# Mutating a nanobody against a bacterial deaminase-reductase domain protein

The target is a bacterial bifunctional deaminase-reductase C-terminal domain-containing protein.

Target sequence: MTRTGSGPLSPDELADWYAEPADLGEGTWVRASFITSLDGRVTGPDGRSGSLNAGSEGDAAVFAHLREWADVVVVGAGTVIEEEYTPLPGVALAVVTRGEVLPPTLAHTEPDAGGPETGEVVLVGGKGELTAAQIRAALVERGWRRIVVEGGPHLLDTWLREGLLDELCLTVRPVLAGGGGPLLVGRDVELDRLAGEATHLLTWGGDVLLRTRLR

Starting nanobody, numbered sequentially along the chain: QVQLQESGGGLVQAGGSLRLSCTTSGFTSSDFILSWFRQAPGEEREFVGAIDWSDGDTDYADSVKGRFTISRDNAKNTFYLQMNSLKTEDTAVYYCAAARLTVVGGVYFLDKFYWGQGTQVTVSS

The predicted pose of the binder on its target:
Amino acid sequence: MTRTGSGPLSPDELADWYAEPADLGEGTWVRASFITSLDGRVTGPDGRSGSLNAGSEGDAAVFAHLREWADVVVVGAGTVIEEEYTPLPGVALAVVTRGEVLPPTLAHTEPDAGGPETGEVVLVGGKGELTAAQIRAALVERGWRRIVVEGGPHLLDTWLREGLLDELCLTVRPVLAGGGGPLLVGRDVELDRLAGEATHLLTWGGDVLLRTRLR
Amino acid sequence: QVQLQESGGGLVQAGGSLRLSCTTSGFTSSDFILSWFRQAPGEEREFVGAIDWSDGDTDYADSVKGRFTISRDNAKNTFYLQMNSLKTEDTAVYYCAAARLTVVGGVYFLDKFYWGQGTQVTVSS
């Protein structure tokens, strides 16, 4: 069942290896793409994801491919601030927040300012913390069925606890980060033995790339 | 097409008052949140306050609460920022902005962000 191979992958190969299920039709598919150390940290030694991401050509290629596939990328406001997100070419960006204020790197965004090539930016909020079910339903109502959850780990935890993540694409860097930084899944998060099926395993430039179906 | 134009900026002494206006056009309904932002040199653009066009509810940044008031005049398609008890740290370019509000099942979306070109406010000591 698990497909194995080695990168680098061409764009056509990426599209094949990361294709949505053939029987999905017009259904909703929710994917997450994350990079971790061997010990499950989502940040490098300096506490930033950038030091973990640097040099992983496979992770960058998968992130870019999933953004081309997606109707919308979902991300927490904290991660937008830390990672300095800007509007994405060709895909909508949904920023999950409790406020009505765009993060700084998005505060200069105007509709159609970059033409039809630049995806829209939306803030997504509600009374109190939103559930993944609420977010998913609202995105689907807007016509967005191909959903990528990019982070941070708190947002990912929400989708995992509610059983609404269909697949996890994970790049594992062969480093041990240690320290007190955030884990992919928080230490206090209980997942009732959530088990997935590895659909593929790739090696690419010393990194291991996994695709795991959770539903 | 939605357009926003600020006016009313200028030089004012600390402790003084100034009223900014934002004239709006191209709005088809009351589904927008209208906001004021400001940006001092070398700083990020900062939220000042907002008004929900439909019901007149307002919200303000802590740094301006009690000193600044947002109001609207629907007949003139204009909303205002009344700034009282001005401080030198209020010196900035002030922008009006609009975002479309959509509510789905208790979830709100803010999108379609429009910005005016800004008006300078300078508070001298």

Nothing here is measured in a lab: the structures and the effects of the mutations are all computed predictions.

## The CDR3 loop

Does L110F, which swaps a leucine in the binder's CDR3 for a larger aromatic residue, improve the design?

Prediction: The mutant ranks worse. L110 lies against target L123, and their backbones share a hydrogen bond. The mutant cannot be placed reliably, so crowding by the ring is only a possible explanation. The starting design remains the parent sequence, the one on which the next mutation is made.

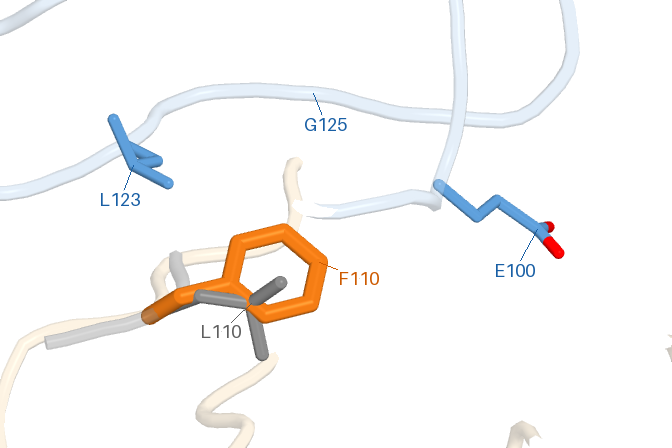
L110F beside target E100, L123 and G125, with the old side chain in gray, the new one in orange and target residues in blue. Throughout, dashed lines are the polar contacts of just the one model drawn; the description keeps to bonds found in a majority of the models.

What happens when Y108N puts a small amide in place of a CDR3 tyrosine?

Prediction: The ranking is about the same. Y108 rests on target G125 and G126 and forms a backbone hydrogen bond with G125. Asparagine keeps the bond and loses the packing, which suggests that the ring adds little. The mutation is not kept.

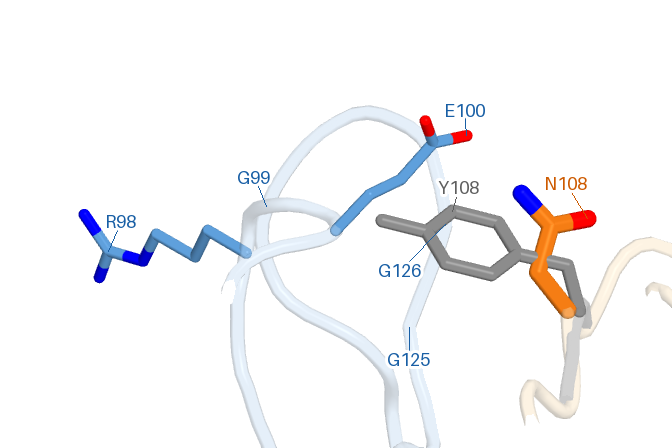
Y108N near target E100, G125 and G126.

Does it matter if Y114F removes a hydroxyl at the end of CDR3?

Prediction: Computed affinity is essentially unchanged. Either ring sits against target P111, a nonpolar contact that appears not to need the hydroxyl. The parent sequence retains Y114.

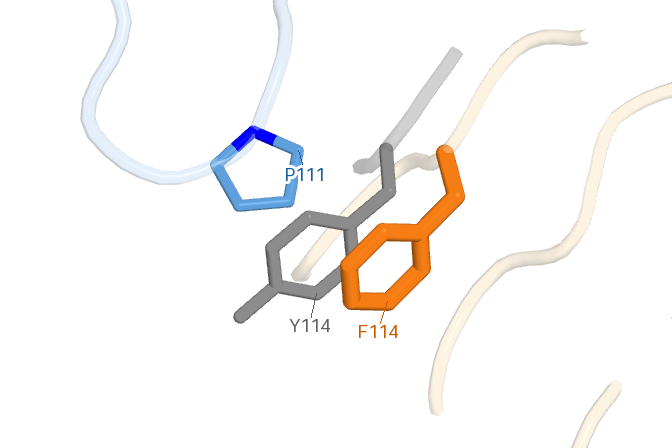
Y114F next to target P111.

How does Y108R, which brings a positive charge into CDR3, fare?

Prediction: The calculation favors it, and it joins the parent sequence. Arginine preserves the backbone bond to target G125 and trades the tyrosine's packing for a salt bridge with target E100. It also sits near the like charge of target K127, which now pairs with binder D57. Since asparagine makes no difference here, the new charge pairs are a plausible source of the gain.

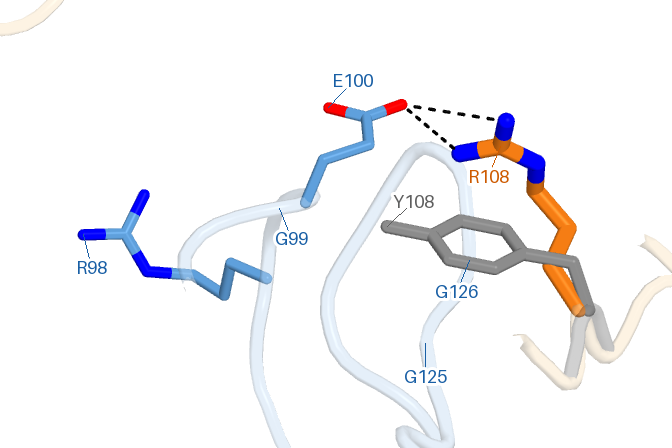
Y108R with target R98, E100, G125 and G126.

## CDR1 and the middle of CDR3

What comes of combining I33R in CDR1 with F109L in CDR3?

Prediction: The double mutant ranks better, and both mutations are carried forward. I33 only touches target E100, whereas R33 adds a salt bridge to it. L109 keeps the phenylalanine's hydrophobic contacts with target V122, V124 and A138, but not those with L139 and R142. Elsewhere, binder D59 pairs with target K127, and binder W115 gains contacts with target L102 and A107. Because the mutations arrive together, this comparison cannot divide the credit.

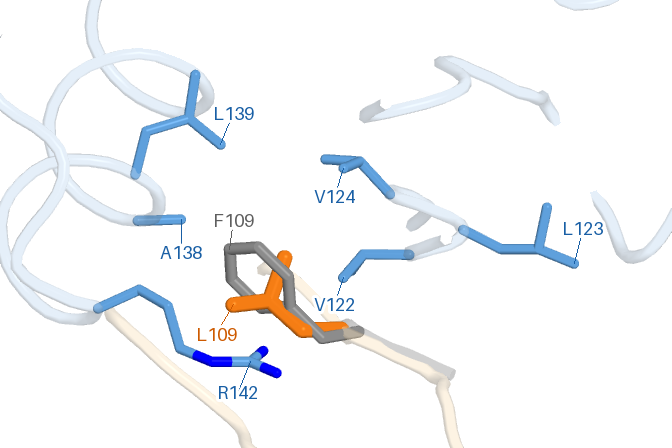
F109L among target V122, V124, A138, L139 and R142.

Can the same CDR3 position take a negative charge, as in L109D?

Prediction: Modelled affinity is far lower, so L109 stays. Leucine covers the nonpolar patch formed by target V122, V124 and A138, where a strand meets a helix. With aspartate, no dependable binding arrangement emerges. A likely reason is the cost of stripping water from a charged group to set it against hydrophobic side chains.

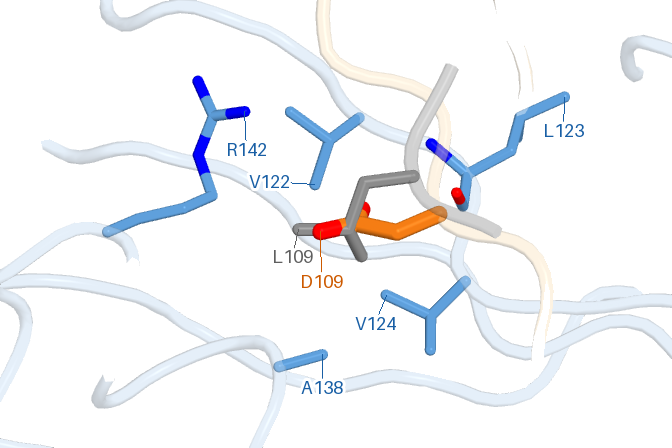
L109D with target V122, V124, A138 and R142.

What is the effect of D31N, which removes a negative charge from CDR1?

Prediction: The mutant ranks about level with the parent sequence and is set aside. Neither aspartate nor asparagine makes a lasting contact with the target, so there is probably little at this position to gain or lose.

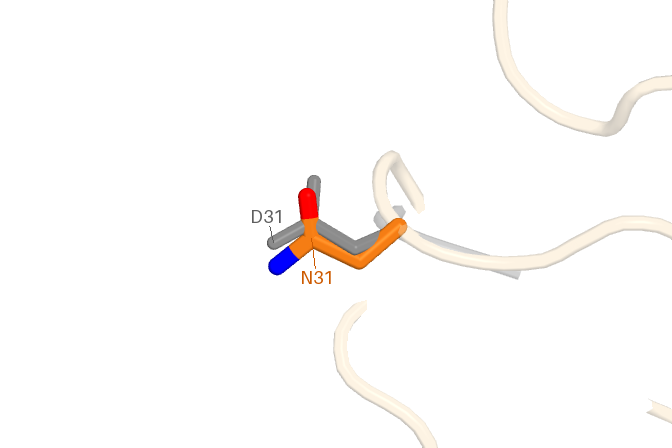
D31N, with no target residue near enough to be drawn.

And if D111Q removes a negative charge from CDR3 instead?

Prediction: Expected affinity hardly moves. D111 forms a salt bridge with target R142 but lies close to the acidic target E120. Glutamine hydrogen-bonds to both and still touches target V122, while binder R100 is no longer near target R142. Lost attraction and relieved repulsion may roughly cancel. D111 is retained.

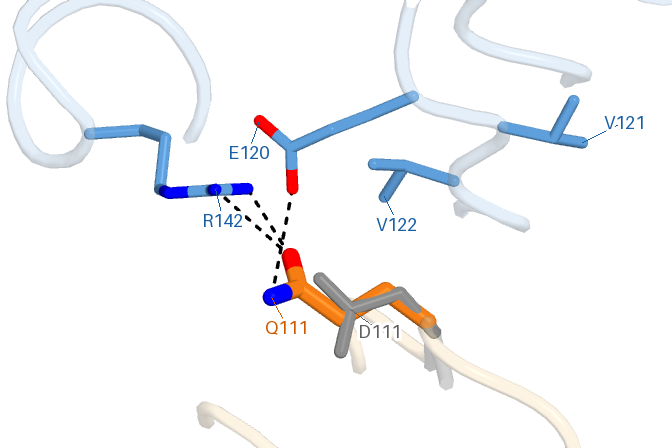
D111Q beside target E120, V122 and R142.

How does the design respond to R33T, with its short, neutral side chain in CDR1?

Prediction: It ranks worse, and R33 stays. Arginine lies along target E100 and pairs with its charge, while threonine scarcely reaches it. Binder D59 also loses its salt bridge to target K127. Binder R108, which has no bridge to target E100 in the current parent sequence, regains one, but apparently this is not enough to compensate.

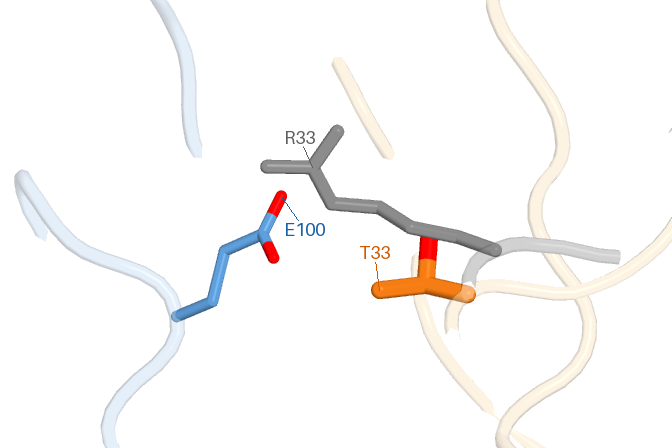
R33T next to target E100.

What does a proline do in the middle of CDR3, in L109P?

Prediction: The calculation strongly disfavors it, and the parent sequence stands. Leucine fits against target V122, V124 and A138, but the mutant yields no trustworthy complex. Proline restricts the backbone and lacks an amide hydrogen, so it may distort the stretch where binder R108 and L110 bond to the target's strand.

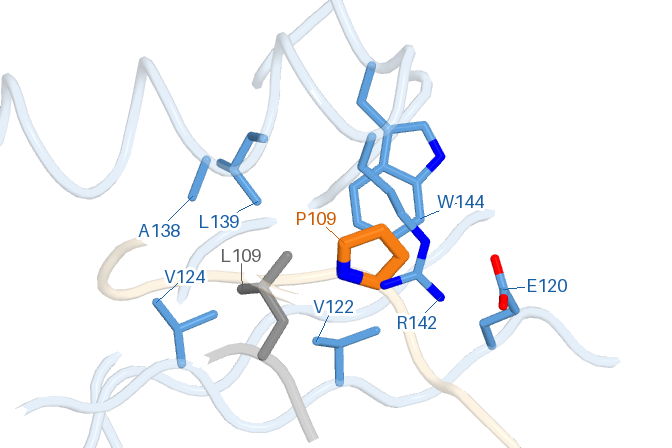
L109P laid onto the parent sequence's pose, near target V122, V124, A138 and R142.

Do two tyrosines in CDR3, R100Y and L110Y, suit the target?

Prediction: Computed affinity is lower, and neither is kept. R100 sits near the like charge of target R142, whereas Y100 has no stable target contact. Y110 keeps the backbone bond to target L123 and rests against that residue, but loses the leucine's contact with target E100. Binder D59 also ends up near that acid. The earlier L110F result points toward the ring at 110, although this pair does not isolate it.

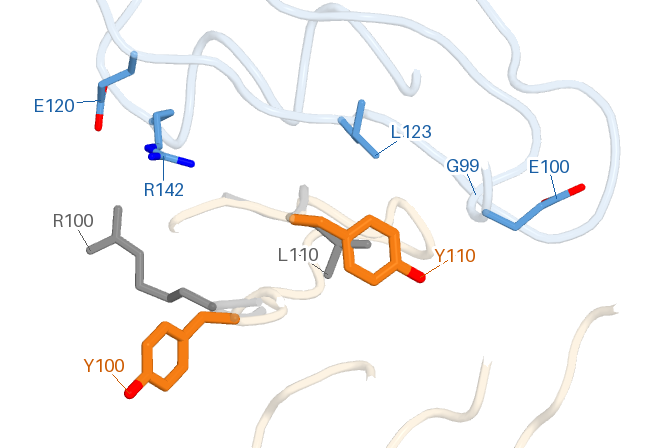
R100Y and L110Y with target E100, E120, L123 and R142.

## Around the target's E100 loop

Can histidine stand in for the CDR1 arginine, through R33H?

Prediction: The mutant is disfavored by the calculation and is dropped. Histidine still touches target E100, but offers a hydrogen bond in place of the salt bridge. Target K127 switches partners from binder D59 to D52 and D55, and binder W115 leaves target L102. Histidine is mostly uncharged at neutral pH, so this result and R33T together suggest that position 33 benefits from a long, positive side chain.

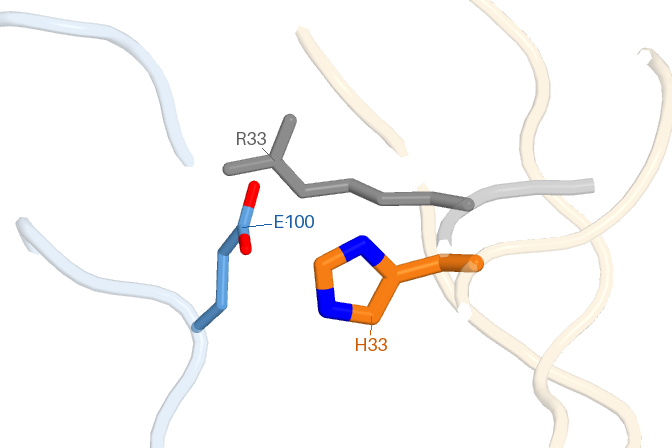
R33H beside target E100.

What if R108T shortens the CDR3 side chain and removes its charge?

Prediction: Modelled affinity is lower, so R108 remains. Threonine keeps the backbone bond to target G125, hydrogen-bonds to target E100 and avoids the like charge of target K127. These local contacts do not explain the decline. The loss of the salt bridge between binder D59 and target K127 may contribute.

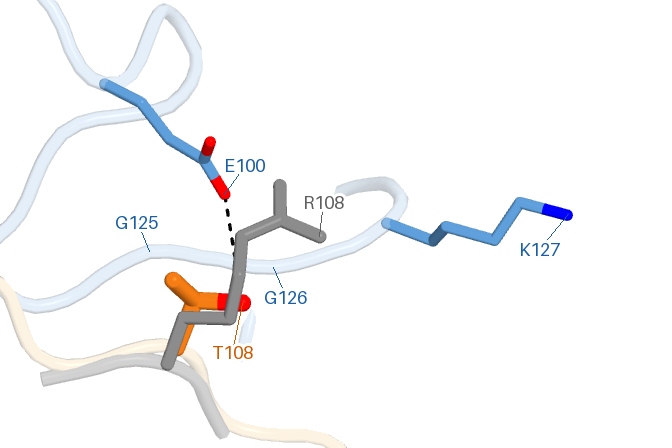
R108T among target E100, G125, G126 and K127.

## Beside the target's R142 helix

How does L109Y, which gives this CDR3 position a ring and a hydroxyl, compare?

Prediction: It ranks far worse, and leucine is kept. Tyrosine still meets target V124 and A138 and reaches R142, but loses V122. The bridge from binder D59 to target K127 disappears as well. Since the starting design accommodates phenylalanine here, the polar hydroxyl may be what fits this hydrophobic patch poorly.

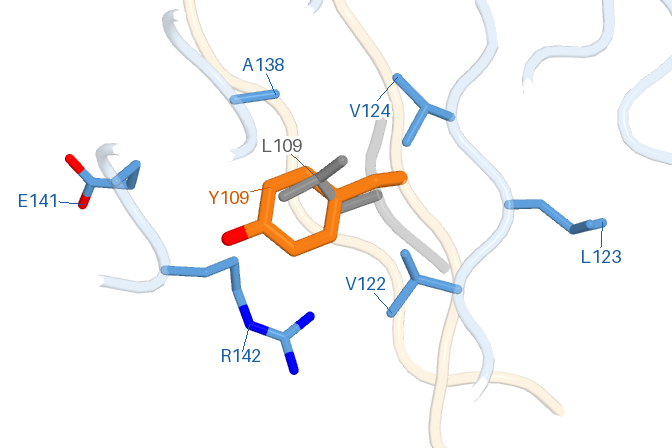
L109Y with target V122, V124, A138 and R142.

What follows from R100Q, which puts a neutral amide near the start of CDR3?

Prediction: Expected affinity is higher, and this mutant becomes the parent sequence. Glutamine has no persistent target contact, but it removes a positive charge from beside target R142. Meanwhile, binder R108 regains its salt bridge with target E100 and binder F47 shifts from E100 to target V101. Reduced repulsion may help, though probably together with these shifts, since D111Q and the mutant containing R100Y also relieve it without ranking better.

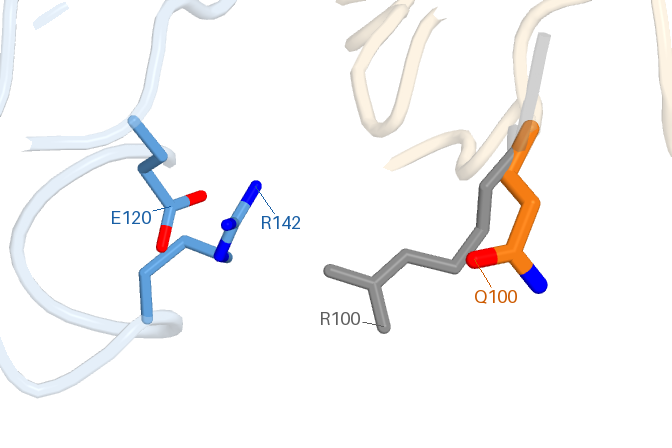
R100Q near target E120 and R142.

## The whole interface

The best design overall carries I33R, R100Q, Y108R and F109L, and it ranks far better than the start.

Final sequence: QVQLQESGGGLVQAGGSLRLSCTTSGFTSSDFRLSWFRQAPGEEREFVGAIDWSDGDTDYADSVKGRFTISRDNAKNTFYLQMNSLKTEDTAVYYCAAAQLTVVGGVRLLDKFYWGQGTQVTVSS

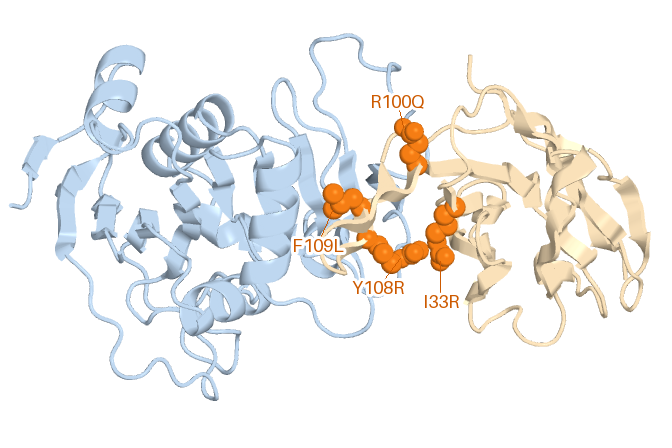
The final complex, with the target in pale blue, the binder in pale orange and the side chains that differ from the start as orange spheres.

The predictions favor a binder whose CDR3 runs along the target's strand, with backbone hydrogen bonds from binder 108 and 110 to target G125 and L123. Hydrophobic contacts surround this pairing: binder V104 and V107 meet the helix around target A138, L109 covers target V122 and V124, and F113 touches target L102 and L123.

Among the residues tried, the calculation favors arginine at binder 33 and 108, both within reach of target E100, leucine at 109 and 110, and neutral glutamine at 100. It tolerates D31N, D111Q and Y114F. It disfavors threonine or histidine at 33, threonine at 108, aromatic rings at 110 and, most strongly, aspartate, proline or tyrosine at 109.